# Nanobody design against a ribosomal subunit interface protein

Target, a ribosomal subunit interface protein from Pseudomonadota: MQIQLNTDRNIHGDDRMAEIARGIVTAGLGSLAGRLTRVEVHLQDVNGHKGGPDDIRCAMEARPEGLQPLSVTETAASVEAALKGATAKLRRVLESTFGKHDTRHPH

Starting nanobody, numbered sequentially along the chain: QVQLQESGGGLVQPGGSLTLSCAASGYTRRIFVYGWFRQAPGKENEGVAAIYVDFGATTYADSVKGRFTISRDNAKDTVYLRMNSLKPEDTAIYYCASTRLLSSKRSDMQYWGQGTQVTVSS

Predicted starting complex, target first:
Amino acid sequence: MQIQLNTDRNIHGDDRMAEIARGIVTAGLGSLAGRLTRVEVHLQDVNGHKGGPDDIRCAMEARPEGLQPLSVTETAASVEAALKGATAKLRRVLESTFGKHDTRHPH
Amino acid sequence: QVQLQESGGGLVQPGGSLTLSCAASGYTRRIFVYGWFRQAPGKENEGVAAIYVDFGATTYADSVKGRFTISRDNAKDTVYLRMNSLKPEDTAIYYCASTRLLSSKRSDMQYWGQGTQVTVSS
Repeated sequence: MQIQLNTDRNIHGDDRMAEIARGIVTAGLGSLAGRLTRVEVHLQDVNGHKGGPDDIRCAMEARPEGLQPLSVTETAASVEAALKGATAKLRRVLESTFGKHDTRHPH
Repeated sequence: QVQLQESGGGLVQPGGSLTLSCAASGYTRRIFVYGWFRQAPGKENEGVAAIYVDFGATTYADSVKGRFTISRDNAKDTVYLRMNSLKPEDTAIYYCASTRLLSSKRSDMQYWGQGTQVTVSS
């Protein structure tokens, strides 16, 4: 699974930030990561120099093998919360997408 | 505006220990990275250690790995650099810096302290 980090001009990120984001996304997706070819992560400071709650927006687009891309968005007061929240949303959408009826489901 | 004030510098013997503090004040809500930088006479300013506030993730220059530790007290807006096993080549002015960017690069630092002198000598 390839992870690509994009940031807007207001919260320019470096290679170390990309490594941190990769760690969070990989940990939060767990075994589902093996079914994805790519995850694009977009971080945005939606208020710029303004104050306010939920200033950080994280959008993620996942590319499951053989399926259409899936997208989620999370806003939060911190970069970590936005990344973790978006990853959790993505995991839930992927579980729903992949976790259709297991033929072994009893009865 | 953010102000940074370093303290804790001084003279120490080789092999000794010292802890630097950096108190941040003003509008610190949007600071994402704190870093320690140093400049020895005749040398370029170099990054020593950085901490990404939200994650607690840290990074270190190879020359200080295993000897220096950066940490942050969230309640006090204070960043520390614990320096162990000090060597004469650690002699420098140490600067605290911070940024609203998600980067630990020196060129991305937006706010700088005035520096504190660390001298490692017999």

All structures were computed, and the effect of each change was inferred from how a prediction model rated the interface, not from measurement.

## Positions across the three CDRs

Step 1 combined R30->L/L101->Y, in the binder's CDR1 and CDR3, and gave a predicted loss. It removed a positive charge from one loop and added an aromatic ring to the other. Neither the variant nor the starting design could be placed reliably on the target, so contacts could not explain the difference. The starting design remained the baseline.

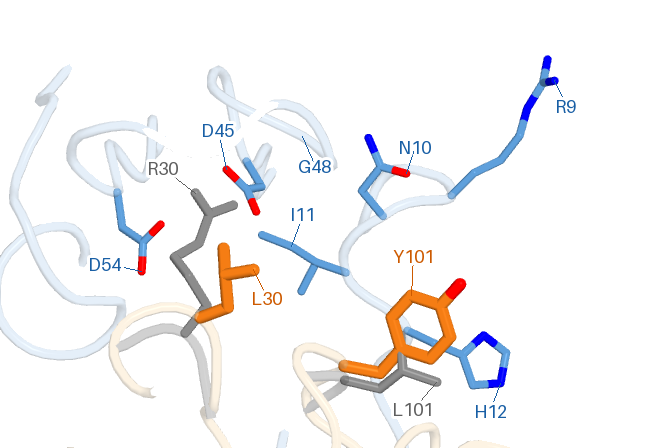
R30->L/L101->Y near target R9 to H12, D45 and G48, with old side chains in gray, new ones in orange and target residues in blue. Dashes in these pictures mark polar contacts in a single prediction; a bond that most other predictions lack is treated as absent in the text.

In step 2, Y52->E in CDR2 made a poorer predicted binder. A largely nonpolar ring gave way to a carboxylate, which is costly to bury, but the binding mode was too uncertain to show whether that mattered.

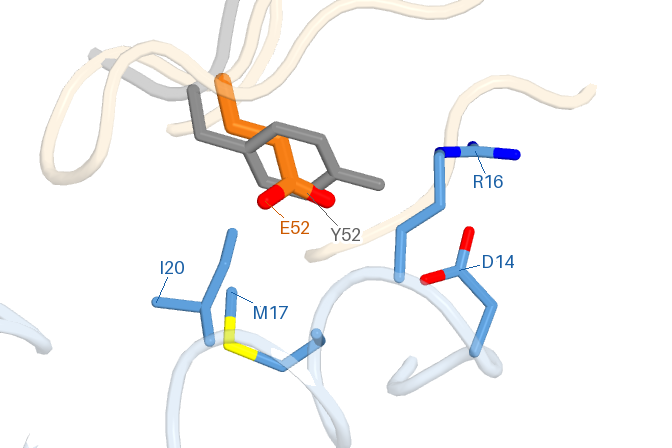
Y52->E with target D14, R16, M17 and I20.

Step 3 tested R29->K/S103->N, in CDR1 and CDR3, and predicted affinity fell. Both changes were mild, preserving the charge at position 29 and the polarity at position 103. The complex again lacked a dependable arrangement.

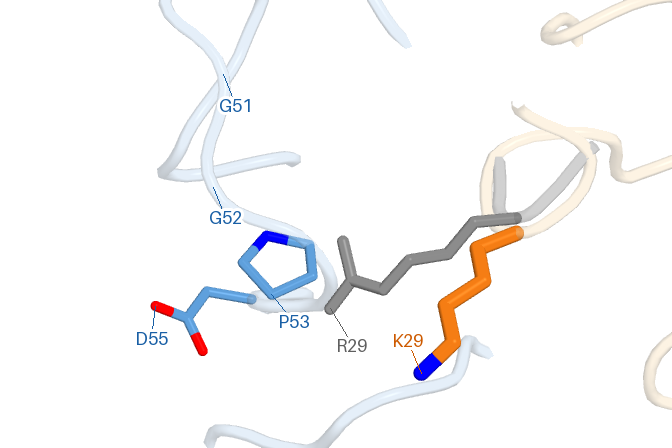
R29->K beside target G51, G52, P53 and D55.

The pair A57->N/L102->T in step 4 was predicted to be harmful. It replaced nonpolar side chains in CDR2 and CDR3 with polar ones, and no trustworthy contacts emerged to explain the result.

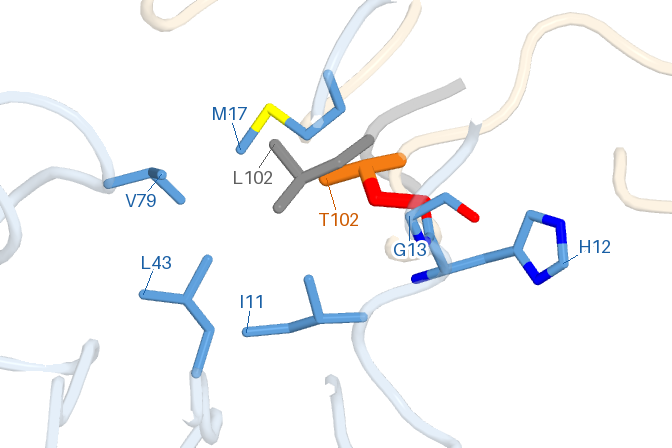
L102->T with target I11, H12, G13, M17, L43 and V79.

With A57->L/T59->S in step 5, the modelled interface deteriorated. One CDR2 side chain grew while the other lost a methyl group. The binder's placement stayed unresolved, and the two effects could not be separated.

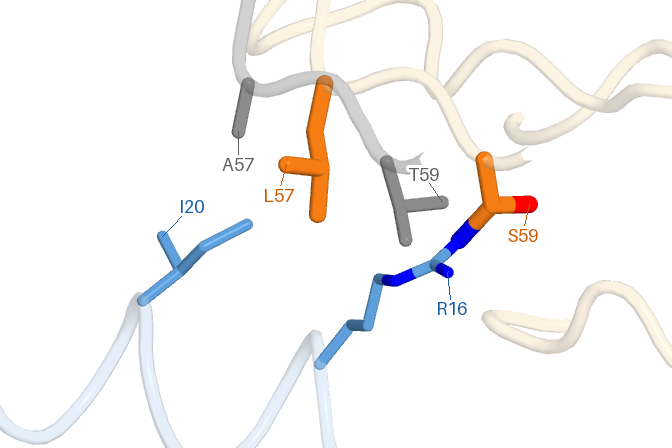
A57->L/T59->S next to target R16 and I20.

Step 6, R29->P/L102->A, brought a predicted loss. Proline restricts the CDR1 backbone, and alanine removes most of a greasy CDR3 side chain. Either might have been costly, but there was no credible complex in which to check.

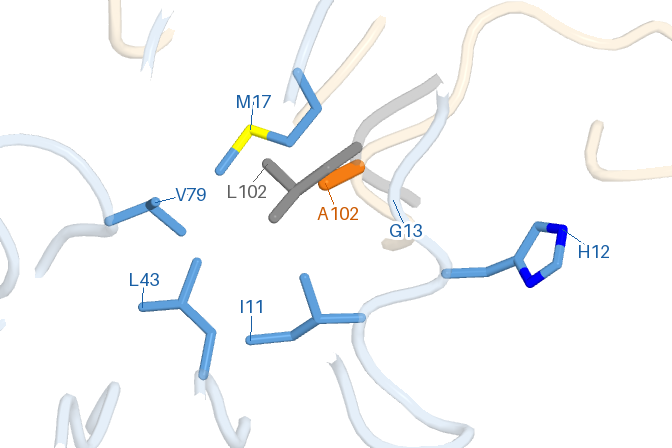
L102->A with target I11, H12, G13, M17, L43 and V79.

In step 7, R29->K/S103->T also lowered predicted affinity, and the binding mode remained undefined. The lysine was shared with step 3, but both steps altered position 103 as well, so it could not be singled out.

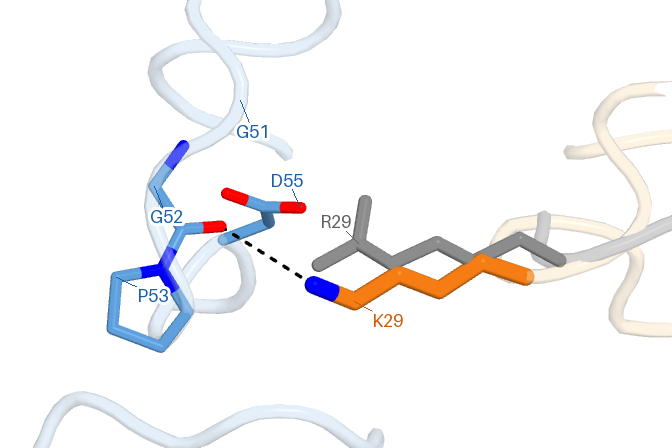
R29->K beside target residues G51 to P53 and D55.

## Side chains of CDR3 and CDR2

Step 8 introduced L101->I/S104->T in CDR3 and produced a poorer predicted binder. Both new residues branch at the beta carbon, which can narrow the conformations open to a loop. No reliable interface formed to test that explanation.

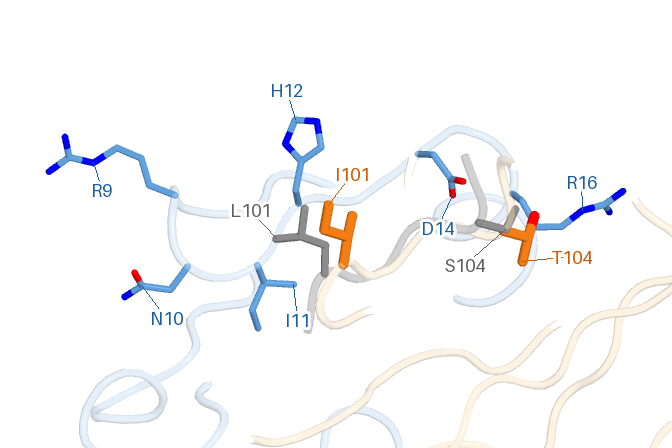
L101->I/S104->T near target R9 to H12, D14 and R16.

The CDR2 changes D54->M/T59->W in step 9 were predicted to be harmful. They exchanged small polar side chains for larger hydrophobic ones, yet the binder still had no settled position on the target. None of the changes up to this point was carried forward.

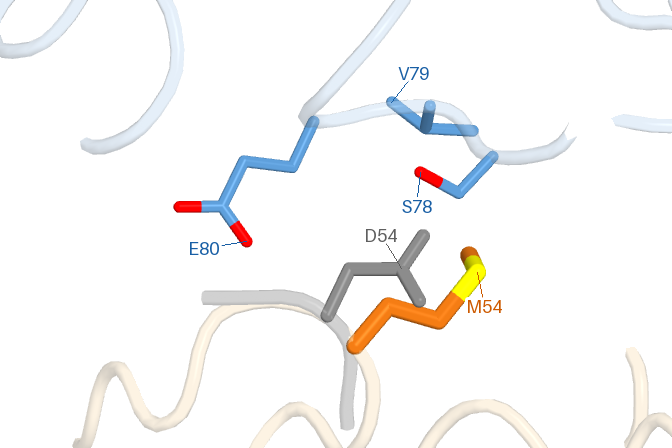
D54->M with target S78, V79 and E80.

Step 10 made the single change L101->H in CDR3 and gave a large predicted gain. The complex now adopted a defined arrangement, in which binder H101 lay against I11 and H12 of a target loop and formed a hydrogen bond to the H12 backbone. Histidine offers a compact ring with hydrogen-bonding nitrogens, and this combination probably suited the exposed backbone of the loop. Leucine and isoleucine cannot form such a bond, and tyrosine holds its hydroxyl farther out, although the isoleucine and tyrosine variants had each carried a second change. This design became the baseline.

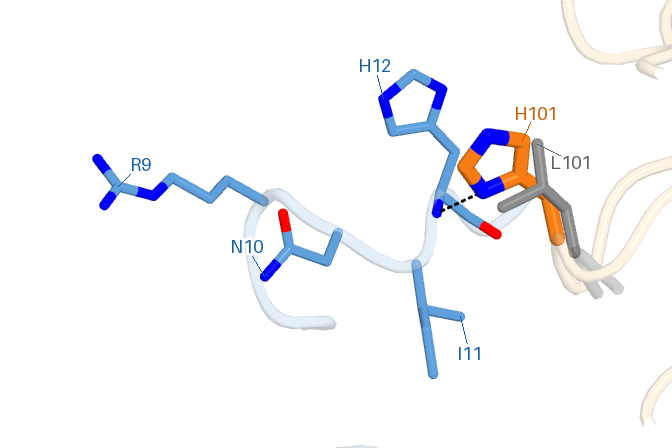
L101->H with target R9, N10, I11 and H12.

In step 11, Y52->M/K105->N, in CDR2 and CDR3, caused predicted affinity to fall sharply. In the baseline, binder Y52 had hydrogen-bonded to target D14 while resting on R16, M17 and I20 of the adjoining helix. Binder K105 had only grazed target D14. The variant lost its defined binding mode. The tyrosine seemed the likelier cause, since methionine supplies neither its ring nor its hydroxyl, but the paired changes left this unproven.

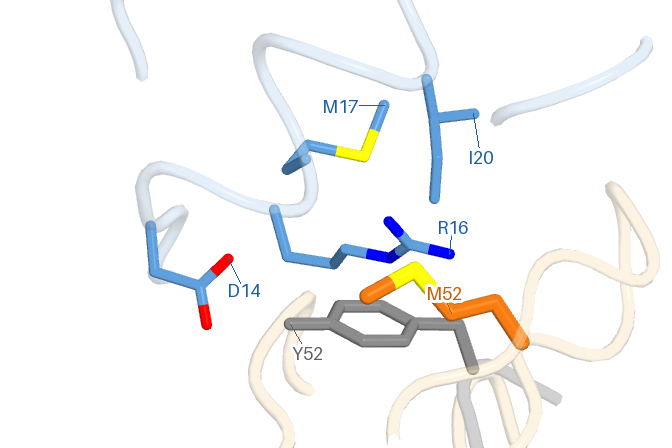
Y52->M with target D14, R16, M17 and I20.

Step 12 tested Y52->R alone, and the modelled interface deteriorated severely. The tyrosine's hydrogen bond and helix contacts gave way to a complex that could no longer be placed with confidence. Arginine could in principle pair with target D14, but it would also bring a positive charge close to target R16 and cover M17 and I20 less well. Together with the glutamate and methionine variants, this suggested that the site favored a neutral ring bearing a hydrogen-bond donor.

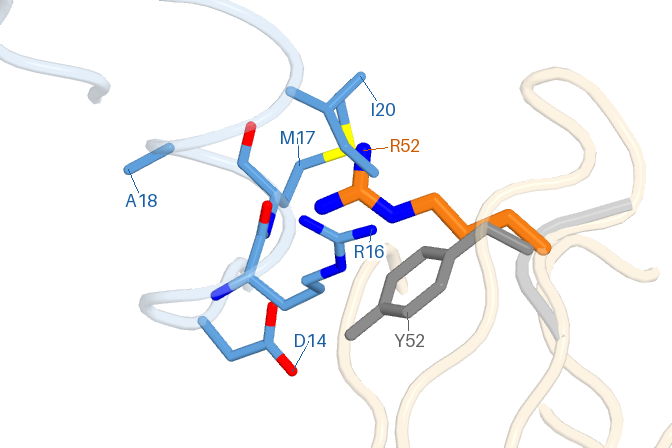
Y52->R, superimposed on the baseline complex, with target D14, R16, M17, A18 and I20.

F55->W/L102->F in step 13 made a much poorer predicted binder. Binder F55 in CDR2 had contacted M17, I20 and I24 on one target helix and V79, E80 and L83 on another. Binder L102 in CDR3 had nestled against target I11, M17 and V79, with its backbone hydrogen-bonded to the backbones of H12 and D14. With both side chains enlarged, no dependable arrangement survived. Crowding of this shared hydrophobic surface was a plausible reason, though either change could have been responsible.

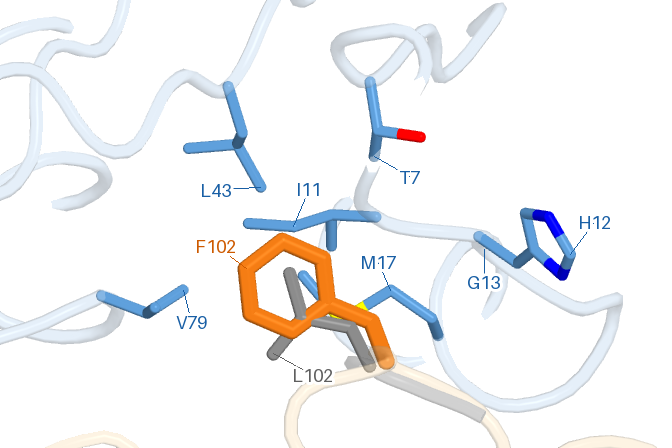
L102->F with target T7, I11, H12, G13, M17, L43 and V79.

## The target's helical face and its surroundings

Step 14, F55->H, was a predicted loss. The histidine retained contact with target I20 and I24, and its backbone formed a hydrogen bond to E80, but the phenylalanine's packing against M17, V79 and L83 disappeared. Elsewhere, binder F32 reached target I56, and binder D54 gained a hydrogen bond to target S78. These additions did not compensate, probably because a smaller, more polar ring was a poor cover for the greasy surface between the helices. The baseline kept F55.

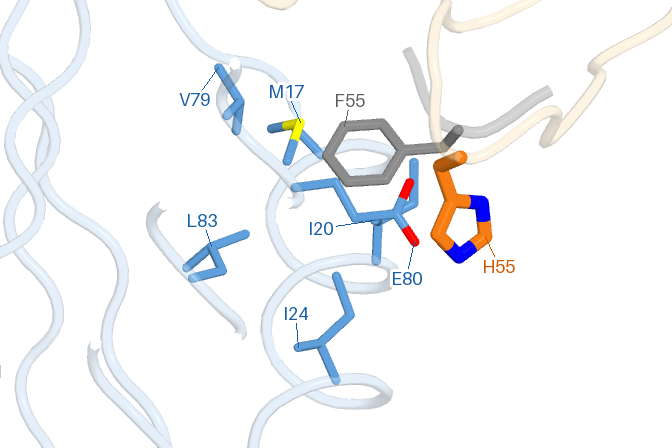
F55->H among target M17, I20, I24, V79, E80 and L83.

In step 15, R30->K/D54->N left predicted affinity essentially unchanged. Binder K30 in CDR1 preserved the arginine's salt bridge to D45 on a target strand and added a hydrogen bond to the backbone of target G48. Binder D54 in CDR2 had hydrogen-bonded to the backbone of target V79 and E80, while sitting close to the like charge of E80. Asparagine removed that repulsion but lost the hydrogen bonds, and only brushed target S78 and E80. Binder S103 also picked up contact with target G13. The gains and losses may have cancelled, and the pair was not adopted.

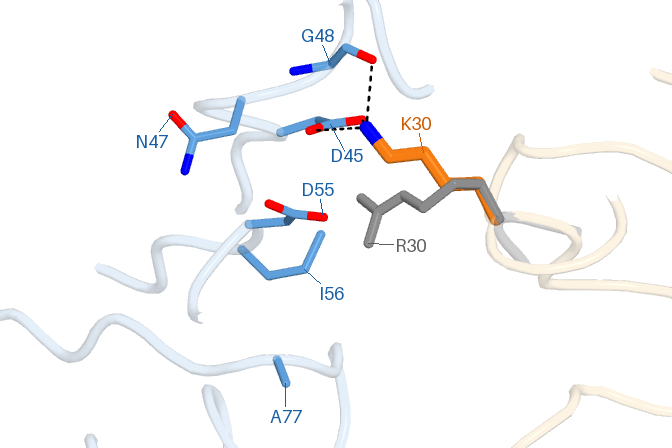
R30->K with target D45, N47, G48, D55, I56 and A77.

The CDR3 pair S103->F/K105->T in step 16 was predicted to be very harmful. Binder S103 had sat directly against target D14, which K105 touched only lightly, and the variant had no reliable placement. A bulky ring may have been hard to accommodate beside that aspartate. However, K105 had also been replaced in step 11, another large predicted loss, so a role for its positive charge could not be excluded.

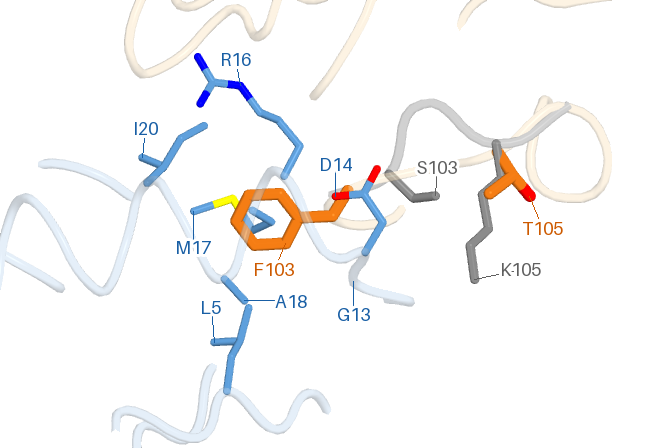
S103->F/K105->T, superimposed on the baseline complex, with target L5, G13, D14, R16, M17, A18 and I20.

With F55->M/A57->G in step 17, the modelled interface improved. Binder M55 kept the contacts with target M17, I20 and V79 and added A21, while giving up I24, E80 and L83. Binder A57 had leaned on target I20, whereas glycine only skimmed R16 and I20. Binder F32 gained contact with target I11, and binder D54 now lay against target V79 and hydrogen-bonded to S78.

Methionine is nonpolar, unlike histidine, and more pliable than phenylalanine or tryptophan, which may have helped it fit between the helices. Glycine may have let CDR2 adjust around it. Neither change was tested alone, and both entered the baseline.

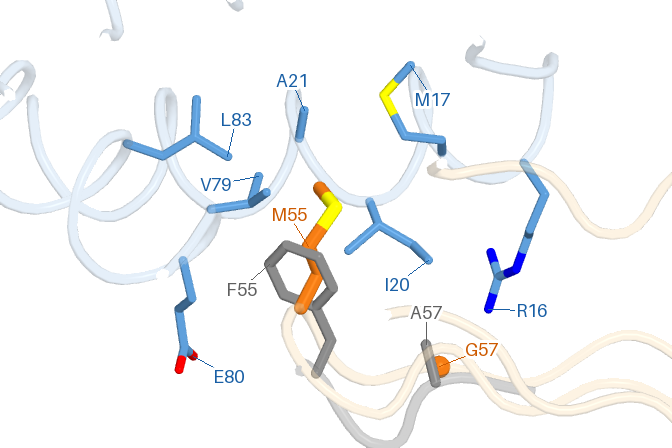
F55->M/A57->G with target R16, M17, I20, A21, V79, E80 and L83.

Step 18, D54->V/G56->N in CDR2, yielded a better predicted binder. Binder V54 gave up the aspartate's hydrogen bonds to target S78 and to the backbone of V79 and E80, and instead fitted against M17, I20, V79 and E80. Binder G56 had been in marginal contact with target I20, and N56 made no persistent contact. Binder M55 moved from target M17 and A21 to I24, and its backbone hydrogen-bonded to E80. Binder Y52 added packing against target D14, while F32 lost its contact with target I11.

A compact hydrophobic residue at position 54 appeared to suit the surface between the helices. Charge removal was probably not the whole reason, since the pair containing N54 had been neutral. The earlier M54 variant was little guide, as it also carried W59 and had no defined binding mode. An effect of N56 on loop shape remained possible, and both changes were kept.

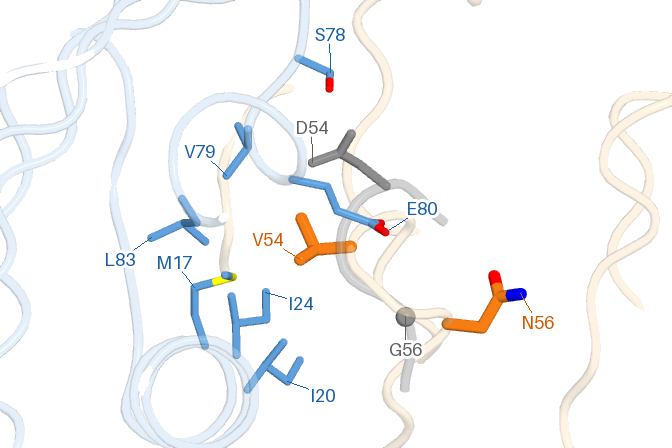
D54->V/G56->N with target M17, I20, I24, S78, V79, E80 and L83.

## The resulting complex

The best design overall came from step 18 and carried D54->V/F55->M/G56->N/A57->G/L101->H. It was a far better predicted binder than the starting nanobody, although its modelled interface was only moderately confident.

Final design: QVQLQESGGGLVQPGGSLTLSCAASGYTRRIFVYGWFRQAPGKENEGVAAIYVVMNGTTYADSVKGRFTISRDNAKDTVYLRMNSLKPEDTAIYYCASTRHLSSKRSDMQYWGQGTQVTVSS

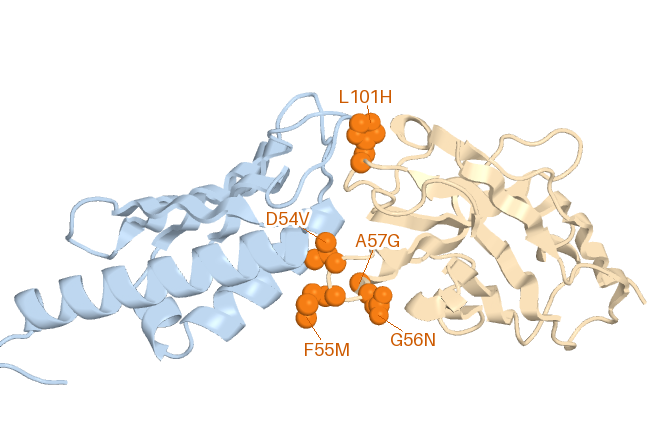
The whole final complex, with the target in pale blue, the binder in pale orange and the side chains that differ from the start as orange spheres.

## What the target wants from a binder

Along the target's I11 to D14 loop, the predictions favored a CDR3 that combined close packing with hydrogen bonds. Histidine at binder position 101, bonded to the backbone of target H12, was the only isolated change to give a predicted gain. Binder L102 supplied a medium-sized aliphatic side chain for target I11, M17 and V79, and paired its backbone with the loop. Small polar S103 and S104 met target D14, and binder D108 hydrogen-bonded to target H12.

On the helices, the predictions favored tyrosine at binder position 52, bridging target D14 and the R16, M17 and I20 surface. The patch formed by target M17, I20, I24 and V79 was best served by compact or flexible nonpolar residues, V54 and M55, tested together with N56 and G57. At the margins, binder F32 touched target V79, binder T58 and T59 met target R16, and binder R30 formed salt bridges with target D45 and D55. Lysine also preserved the D45 bridge.

The predictions argued most directly against a charged residue at binder position 52 and a polar ring at position 55. On the weaker evidence of paired changes, they also disfavored larger aromatic side chains at positions 55, 102 and 103, and the removal of K105.